# A Minibinder Against a YHS Domain-Containing Protein

The target was a YHS domain-containing protein from Flavobacteriaceae, possibly a single domain of it, and the binder was a 78-residue miniprotein with three helices.

Target sequence: MISYNLQAQSINIKKVAIEGYDVVAYHKGQAIEGTNRLSVKIRDVFYHFSSIENKALFKKNPKKYLPKYGGFCAIGIAIYDGKYNIDPEDFLIDNGELYLFCPDQIDNWIADQENLKRKAEIEWLKMEEKETKK

Starting binder sequence: QPLELTKIERRVLSAYETLKLMKEYIERTGQPGLFDALDRELLAFLERQKAKIEAGERVDPAEVRRKKRERRQRRRQQ

Computed backbone of the complex, before any changes:
């Protein structure tokens, strides 16, 4: 696993976060696709927005809107030891934080939420620590 | 010639690959309760939809949505 990618500049695959879904819109209770005409780039990742307002909100405070666990499936982090791709329609806002889920796993999360959140926090820190030491 | 994939078809293929990887993890680690009968049923459904795509047939969005609703209801009854 390559933690940092400065050596891989010869092939630059454009990454669009959350399949182009508007990360601000989630915090308004809606899973809505954005447009590449309204985008913000953070490092190597493009974020698309569905409105000029949402783009502006994100630019002022990206940390407020970014999903937990790097936008990977929260259940995958908690108990599947991996960074799994998500279904952008499956989301939860919990105490102002955005959680995303692999297909049809959101109900499993809700059914055991306190335990799974605790596990996800622990496992995510381990993953970030491994990435830093590489 | 195959047509460009629709949004639902791309979602089906992505979901299939994700669930397949989750199943492989459970098998490798011996954790049978984490990927249960409902998860296996969904994977089988997605595999059938993937076969339609490979055969050049269209995936019906209404069928996929109906399956998601039925599965959610069954999950909440557990």
């Amino acid at each position: 696993m390559i933690s940092y990618n400065l050596q891989a500049q010869s092939i630059n695959i454009k990454k669009v976060a959350i399949e182009g879904y508007d990360v601000v819109a989630y915090h308004k209770g809606q899973a809505i696709e954005g447009t590449n005409r309204l985008s913000v780039k953070i490092r190597d990742v493009f974020y698309h927005f569905s409105s000029i307002e949402n783009k502006a909100l994100f630019k002022k405070n990206p940390k407020k809107y970014l999903p937990k666990y790097g936008g990977f499936c929260a259940i995958g982090i908690a108990i599947y030891d991996g960074k799994y791709n998500i279904d952008p329609e499956d989301f939860l806002i919990d105490n102002g934080e955005l959680y995303l889920f692999c297909p049809d796993q959101i109900d499993n999360w809700i059914a055991d939420q306190e335990n799974l959140k605790r596990k996800a926090e622990i496992e995510w820190l381990k993953m970030e620590e491994k990435e830093t030491k590489k | 010639q195959p047509l460009e994939l629709t949004k639902i078809e791309r979602r089906v293929l992505s979901a299939y690959e994700t669930l397949k990887l989750m199943k492989e993890y459970i098998e490798r680690t011996g954790q049978p309760g984490l990927f249960d009968a409902l998860d296996r049923e969904l994977l089988a459904f997605l595999e059938r939809q993937k076969a339609k795509i490979e055969a050049g047939e269209r995936v019906d969005p209404a069928e996929v949505r109906r399956k998601k609703r039925e599965r959610r209801q069954r999950r909440r009854q557990q």

The target's site combined a largely nonpolar patch (Tyr80, Tyr84, Cys102 and Pro103) with acidic residues, including Glu19, Glu33, Asp87, Asp90, Asp104 and Asp107. The binder's first helix lay across the patch and reached the glutamates, its second met target Asp104 and Gln105, and its third presented basic side chains to the aspartates.

Each round introduced substitutions into the working design, the best found up to that point. All structures and binding effects described here were computed, and would need experiments to confirm them.

## Round 1: T18N and M22L

With T18N and M22L on the first helix, predicted binding was far down against the starting design, which was retained. Binder Thr18 had rested on target Tyr84 and Pro103, and Met22 among target Tyr80, Tyr84, Cys102 and Gln105. The variant could not be placed reliably. A more polar asparagine or a branched leucine may have fitted this patch poorly.

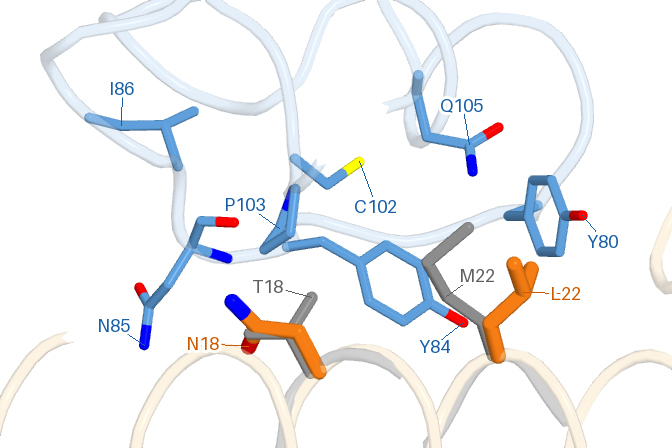
M22L and T18N overlaid on the earlier pose, with old side chains gray, new ones orange and target residues, including Tyr80, Tyr84 and Pro103, blue. These views use one predicted model apiece and draw its polar contacts as dashes; the text follows the consensus of the predictions, so the two can differ.

## Round 2: K7E and R11Q

K7E and R11Q made predicted binding much weaker and were discarded. On the first helix, Lys7 had formed a salt bridge with target Glu33, and Arg11 with target Glu19 and Asp87. The new Glu7 put negative charge near target Glu19, which Gln11 only grazed. Trading attraction for repulsion plausibly explained the loss.

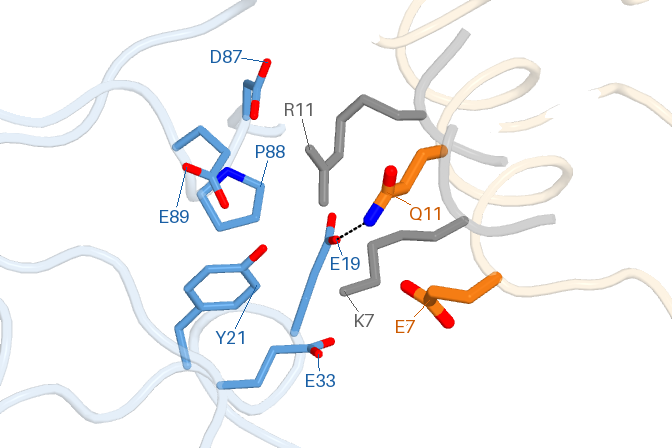
R11Q and K7E beside target Glu19, Glu33, Asp87 and Pro88.

## Round 3: I26L and K68L

Introducing I26L and K68L was predicted to weaken binding, and neither was kept. Binder Leu26 preserved the isoleucine's contact with target Tyr80. On the third helix, Leu68 gave up the lysine's salt bridges to target Asp87 and Asp90, and the binder shifted. The lost charge seemed the likelier cause.

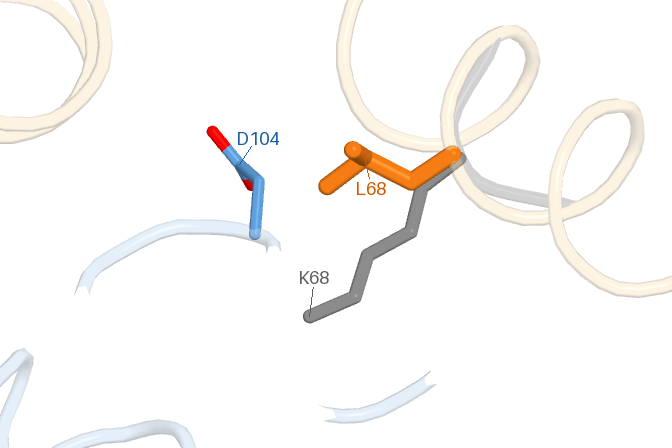
K68L near target Asp104, with the old binder overlaid on the new pose.

## Round 4: K68N and R75H

The binder bearing K68N and R75H was expected to stick worse than the working design, which stood. Asn68 made no lasting contact, while His75 exchanged the arginine's hydrogen bond to target Asn108 for one to Asp104 in a shifted pose. Both substitutions removed positive charge from the third helix, probably a disadvantage opposite aspartates.

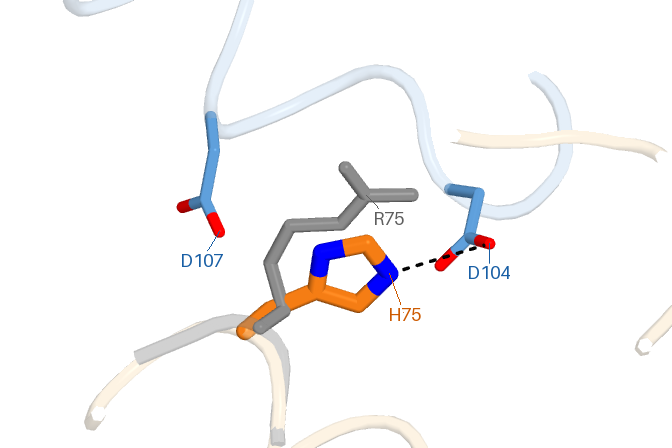
R75H near target Asp104 and Asp107, with the old binder overlaid on the new pose.

## Round 5: L34I and L42Y

With L34I and L42Y introduced, predicted affinity rose, and both entered the working design. In the binder's loop, the Leu34 backbone had hydrogen-bonded to target Tyr80; Ile34 instead leaned on target Asp112. On the second helix, Tyr42 lost the leucine's contact with target Asp104.

The binder resettled, bringing its Phe35 against target Ala111 and the backbones of its Ala37 and Asp39 into hydrogen bonds with target Gln105 and Asp104, respectively. The gain may have come from this repositioning.

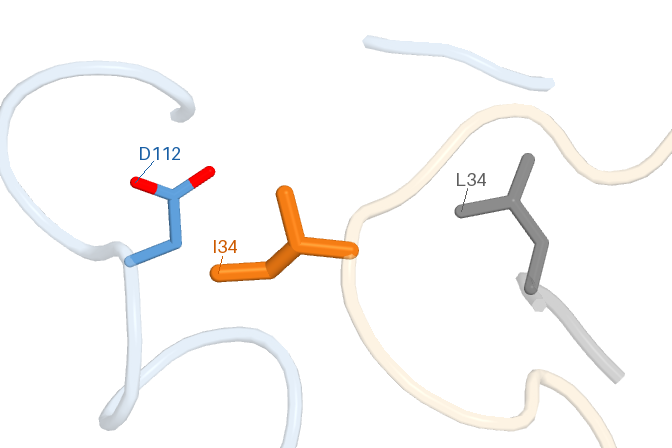
L34I beside target Asp112, with the old binder overlaid on the new pose.

## Round 6: L21F and A37V

L21F and A37V sent computed binding sharply down and were dropped. Binder Phe21, like the leucine, only brushed target Tyr84. On the second helix, Val37 met target Asn108 in place of the alanine's backbone bond to Gln105, and binder Phe35 left target Ala111. The bulkier valine may have disturbed that close approach.

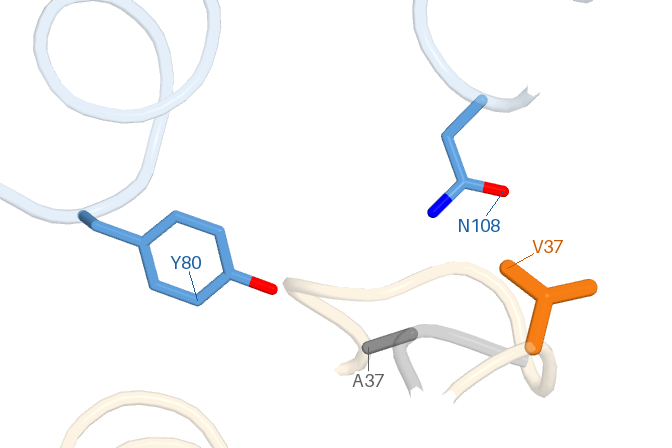
A37V with target Tyr80 and Asn108.

## Round 7: K7E, A15T and Y25R

K7E, A15T and Y25R, all on the first helix, made modelled binding far weaker and were rejected. Thr15 still touched target Pro103, and Arg25 added a salt bridge to target Asp81. However, Glu7 lost the pairing with target Glu33, and a shift undid the backbone bonds gained in round 5. The new ion pair apparently could not compensate.

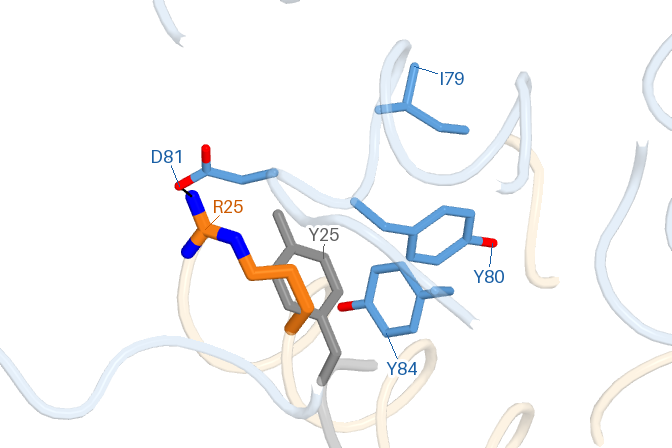
Y25R among target Ile79, Tyr80, Asp81 and Tyr84.

## Round 8: R11Q, P32G and R75E

Introducing R11Q, P32G and R75E was predicted to weaken binding greatly, so none was retained. Binder Gln11 offered a hydrogen bond to target Glu19 in place of salt bridges, and Gly32 in the loop lost the proline's packing against target Ile79 and Tyr80. Binder Arg75 had paired with target Asp104, whereas Glu75 faced Asp104 and Asp107 with a like charge, probably repelling them.

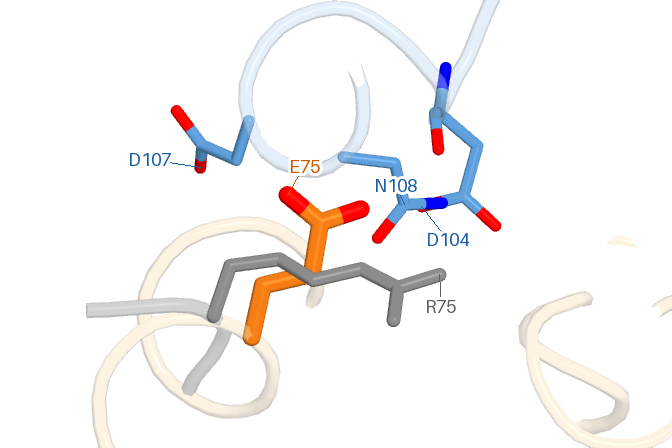
R75E opposite target Asp104, Asp107 and Asn108.

## Round 9: S14K and M22T

The binder bearing S14K and M22T was expected to stick far worse than the working design and was set aside. No dependable model of its complex emerged. Binder Ser14 had only skimmed target Asn85, so the likelier cause was the loss of Met22, whose reach into the aromatic patch a short threonine could hardly match.

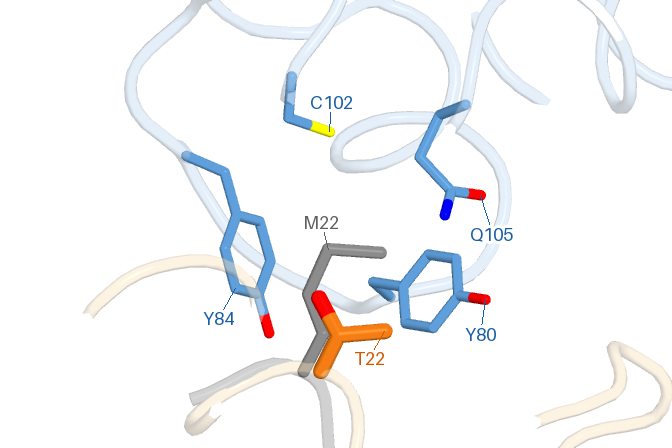
M22T overlaid on the earlier pose, with target Tyr80, Tyr84, Cys102 and Gln105.

## Round 10: I26A, I53L and R69A

With I26A, I53L and R69A introduced, computed affinity rose, and all three were carried forward. Binder Ala26 gave up contact with target Tyr80, while positions 53 and 69, on the second and third helices, had no stable contacts before or after.

The pose moved again, shedding the contacts that binder Phe35, Ala37 and Asp39 had gained in round 5. Binder Ile34 now packed against target Tyr80 and bonded to it through the backbone, and Asp39 hydrogen-bonded to target Gln105. The smaller alanine may have made room for the loop.

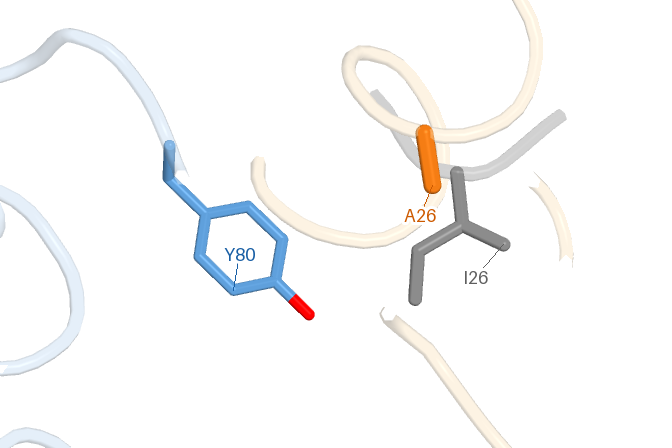
I26A beside target Tyr80.

## Round 11: R11E, Y25V and Y42S

R11E, Y25V and Y42S left predicted binding roughly flat, and the working design stayed unchanged. Binder Glu11 lost the salt bridges to target Glu19 and Asp87, Val25 kept target Tyr80 but not Asp81, and Ser42 added a hydrogen bond to target Asp104. The loop also gained packing against target Ile79 and Tyr80. Either these gains offset the losses, or Arg11 mattered less than its contacts suggested.

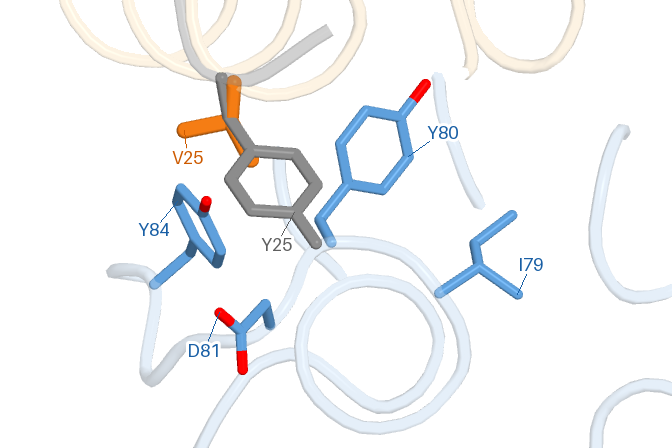
Y25V with target Ile79, Tyr80, Asp81 and Tyr84.

## Round 12: S14N and Q31R

S14N and Q31R made predicted binding weaker and were not adopted. Neither original residue had held a stable contact. Asn14 now grazed target Tyr4, and Arg31 in the loop hydrogen-bonded to the backbone of target Ile79. These contacts did not explain the decline.

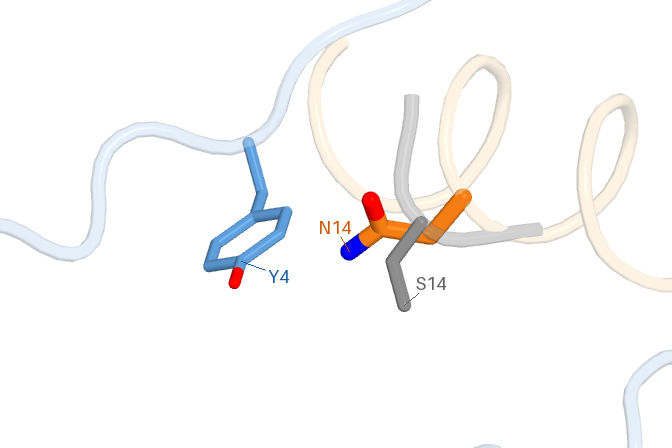
S14N near target Tyr4.

## Round 13: L19Q and K68G

Introducing L19Q and K68G was expected to weaken binding severely, and both were discarded. Binder Leu19 had rested on target Pro103, which the polar Gln19 scarcely reached. Gly68 lost the salt bridges to target Asp87 and Asp90 and, being flexible, may also have loosened the third helix. In the shifted pose, binder Lys7 parted from target Glu33.

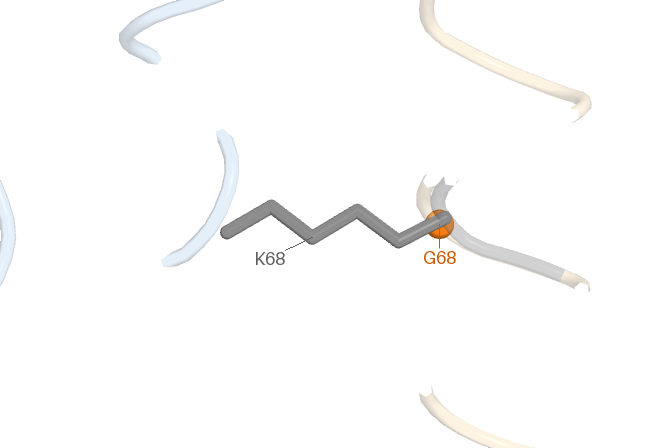
K68G, with the old binder overlaid on the new pose and no target residue close enough to draw.

## Round 14: Q31R and A37P

The binder bearing Q31R and A37P was predicted to stick better and became the working design. Arg31 lightly touched target Ile79, and Pro37, like the alanine, made no lasting contact. Binder Lys7 and Arg72 gained packing against target Glu33 and Ile106, although binder Asp39 approached the like-charged target Asp104.

Because Q31R had also appeared in a weaker variant, the proline may have helped, perhaps by stiffening the start of the second helix. It was never tested alone.

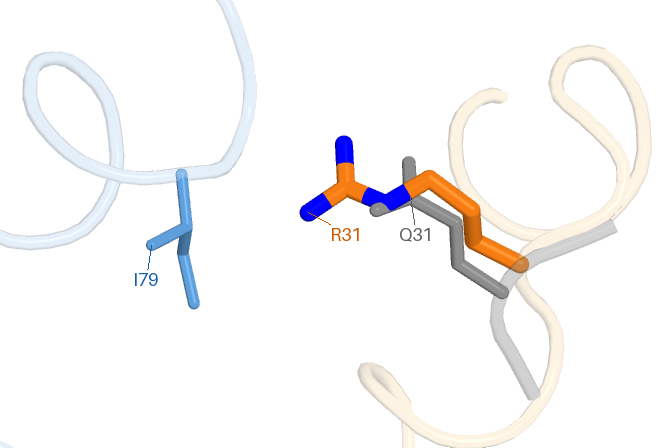
Q31R beside target Ile79.

## Round 15: L13M and R72L

With L13M and R72L introduced, modelled affinity fell steeply, and the pair was rejected. Binder Met13 lost a faint contact with target Leu6. On the third helix, Leu72 still lay against target Asp107 but lacked the arginine's salt bridge to it and its contact with Ile106. Packing alone seemed a poor substitute for complementary charge.

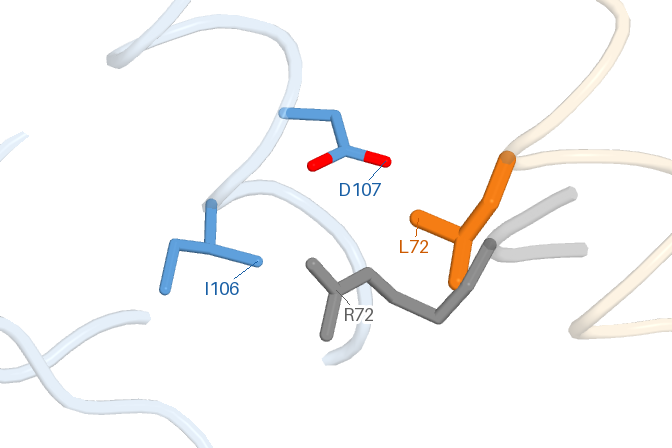
R72L with target Ile106 and Asp107.

## Round 16: I8E and Y16F

I8E and Y16F on the first helix brought predicted binding down and were not kept. Neither position had a stable target contact before or after. Binder Leu21 left target Tyr84 and Lys68 lost its bridge to target Asp90, but the contacts offered no direct explanation.

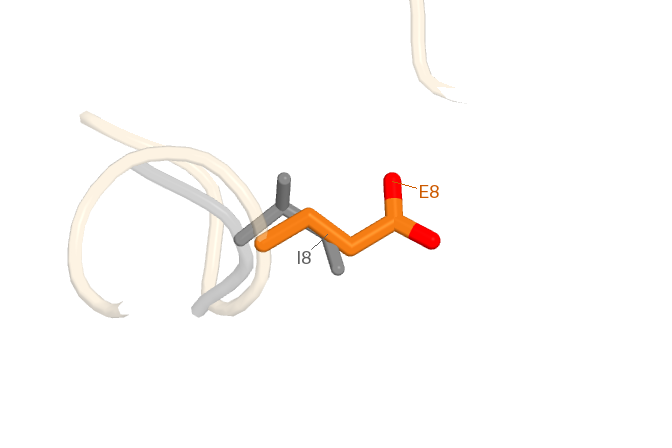
I8E, with no target residue close enough to draw.

## Round 17: F35I, L53M and R72H

F35I, L53M and R72H made computed binding much weaker and were dropped. In the loop, Ile35 engaged target Tyr80 more fully than the phenylalanine had, while Met53 lost a glancing contact with target Ile2. His72 made only a hydrogen bond to target Asp107. Shorter and mostly uncharged, histidine probably could not replace the arginine's salt bridge and packing.

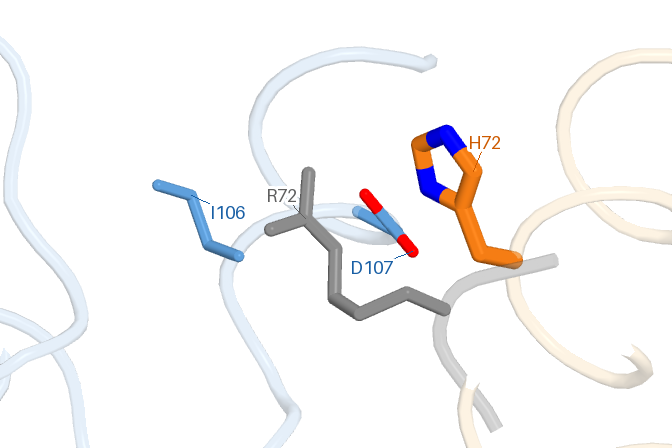
R72H with target Ile106 and Asp107.

## The final design

The best design was that of round 14, carrying I26A, Q31R, L34I, A37P, L42Y, I53L and R69A. It was predicted to bind far better than the starting binder, and its interface was modelled with confidence.

Final binder sequence: QPLELTKIERRVLSAYETLKLMKEYAERTGRPGIFDPLDREYLAFLERQKAKLEAGERVDPAEVRRKKAERRQRRRQQ

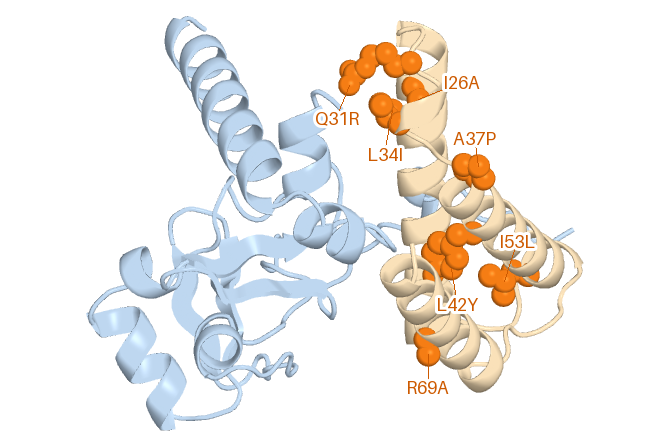
The final complex, with the target pale blue, the binder pale orange and side chains that differ from the start as orange spheres.

## What this target wanted from a binder

The predictions favored a first helix with largely nonpolar side chains against the target's tyrosines and Pro103. Long, flexible Met22 sat at the center, supported by Ala15, Thr18, Leu19, Leu21 and Tyr25. Variants that replaced the methionine, or put an amide at binder position 18 or 19, fared far worse.

They also favored long, positive side chains opposite the target's acids: binder Lys7 at Glu33, Lys68 at Asp87 and Asp90, Arg72 at Asp107, and Arg75 at Asp104. Every variant that neutralized or reversed one of these charges lost predicted affinity, making such changes the clearest ones to avoid, although none was tested alone. Binder Arg71 also paired with target Asp104 but was never varied, while reversing Arg11 was tolerated in one combination.

The predicted gains came from combinations that preserved these residues and altered their surroundings. The favored arrangement had a small Ala26, a loop with Ile34 against target Tyr80, and Pro37 early in the second helix, which together may have improved how the binder seated its existing contacts.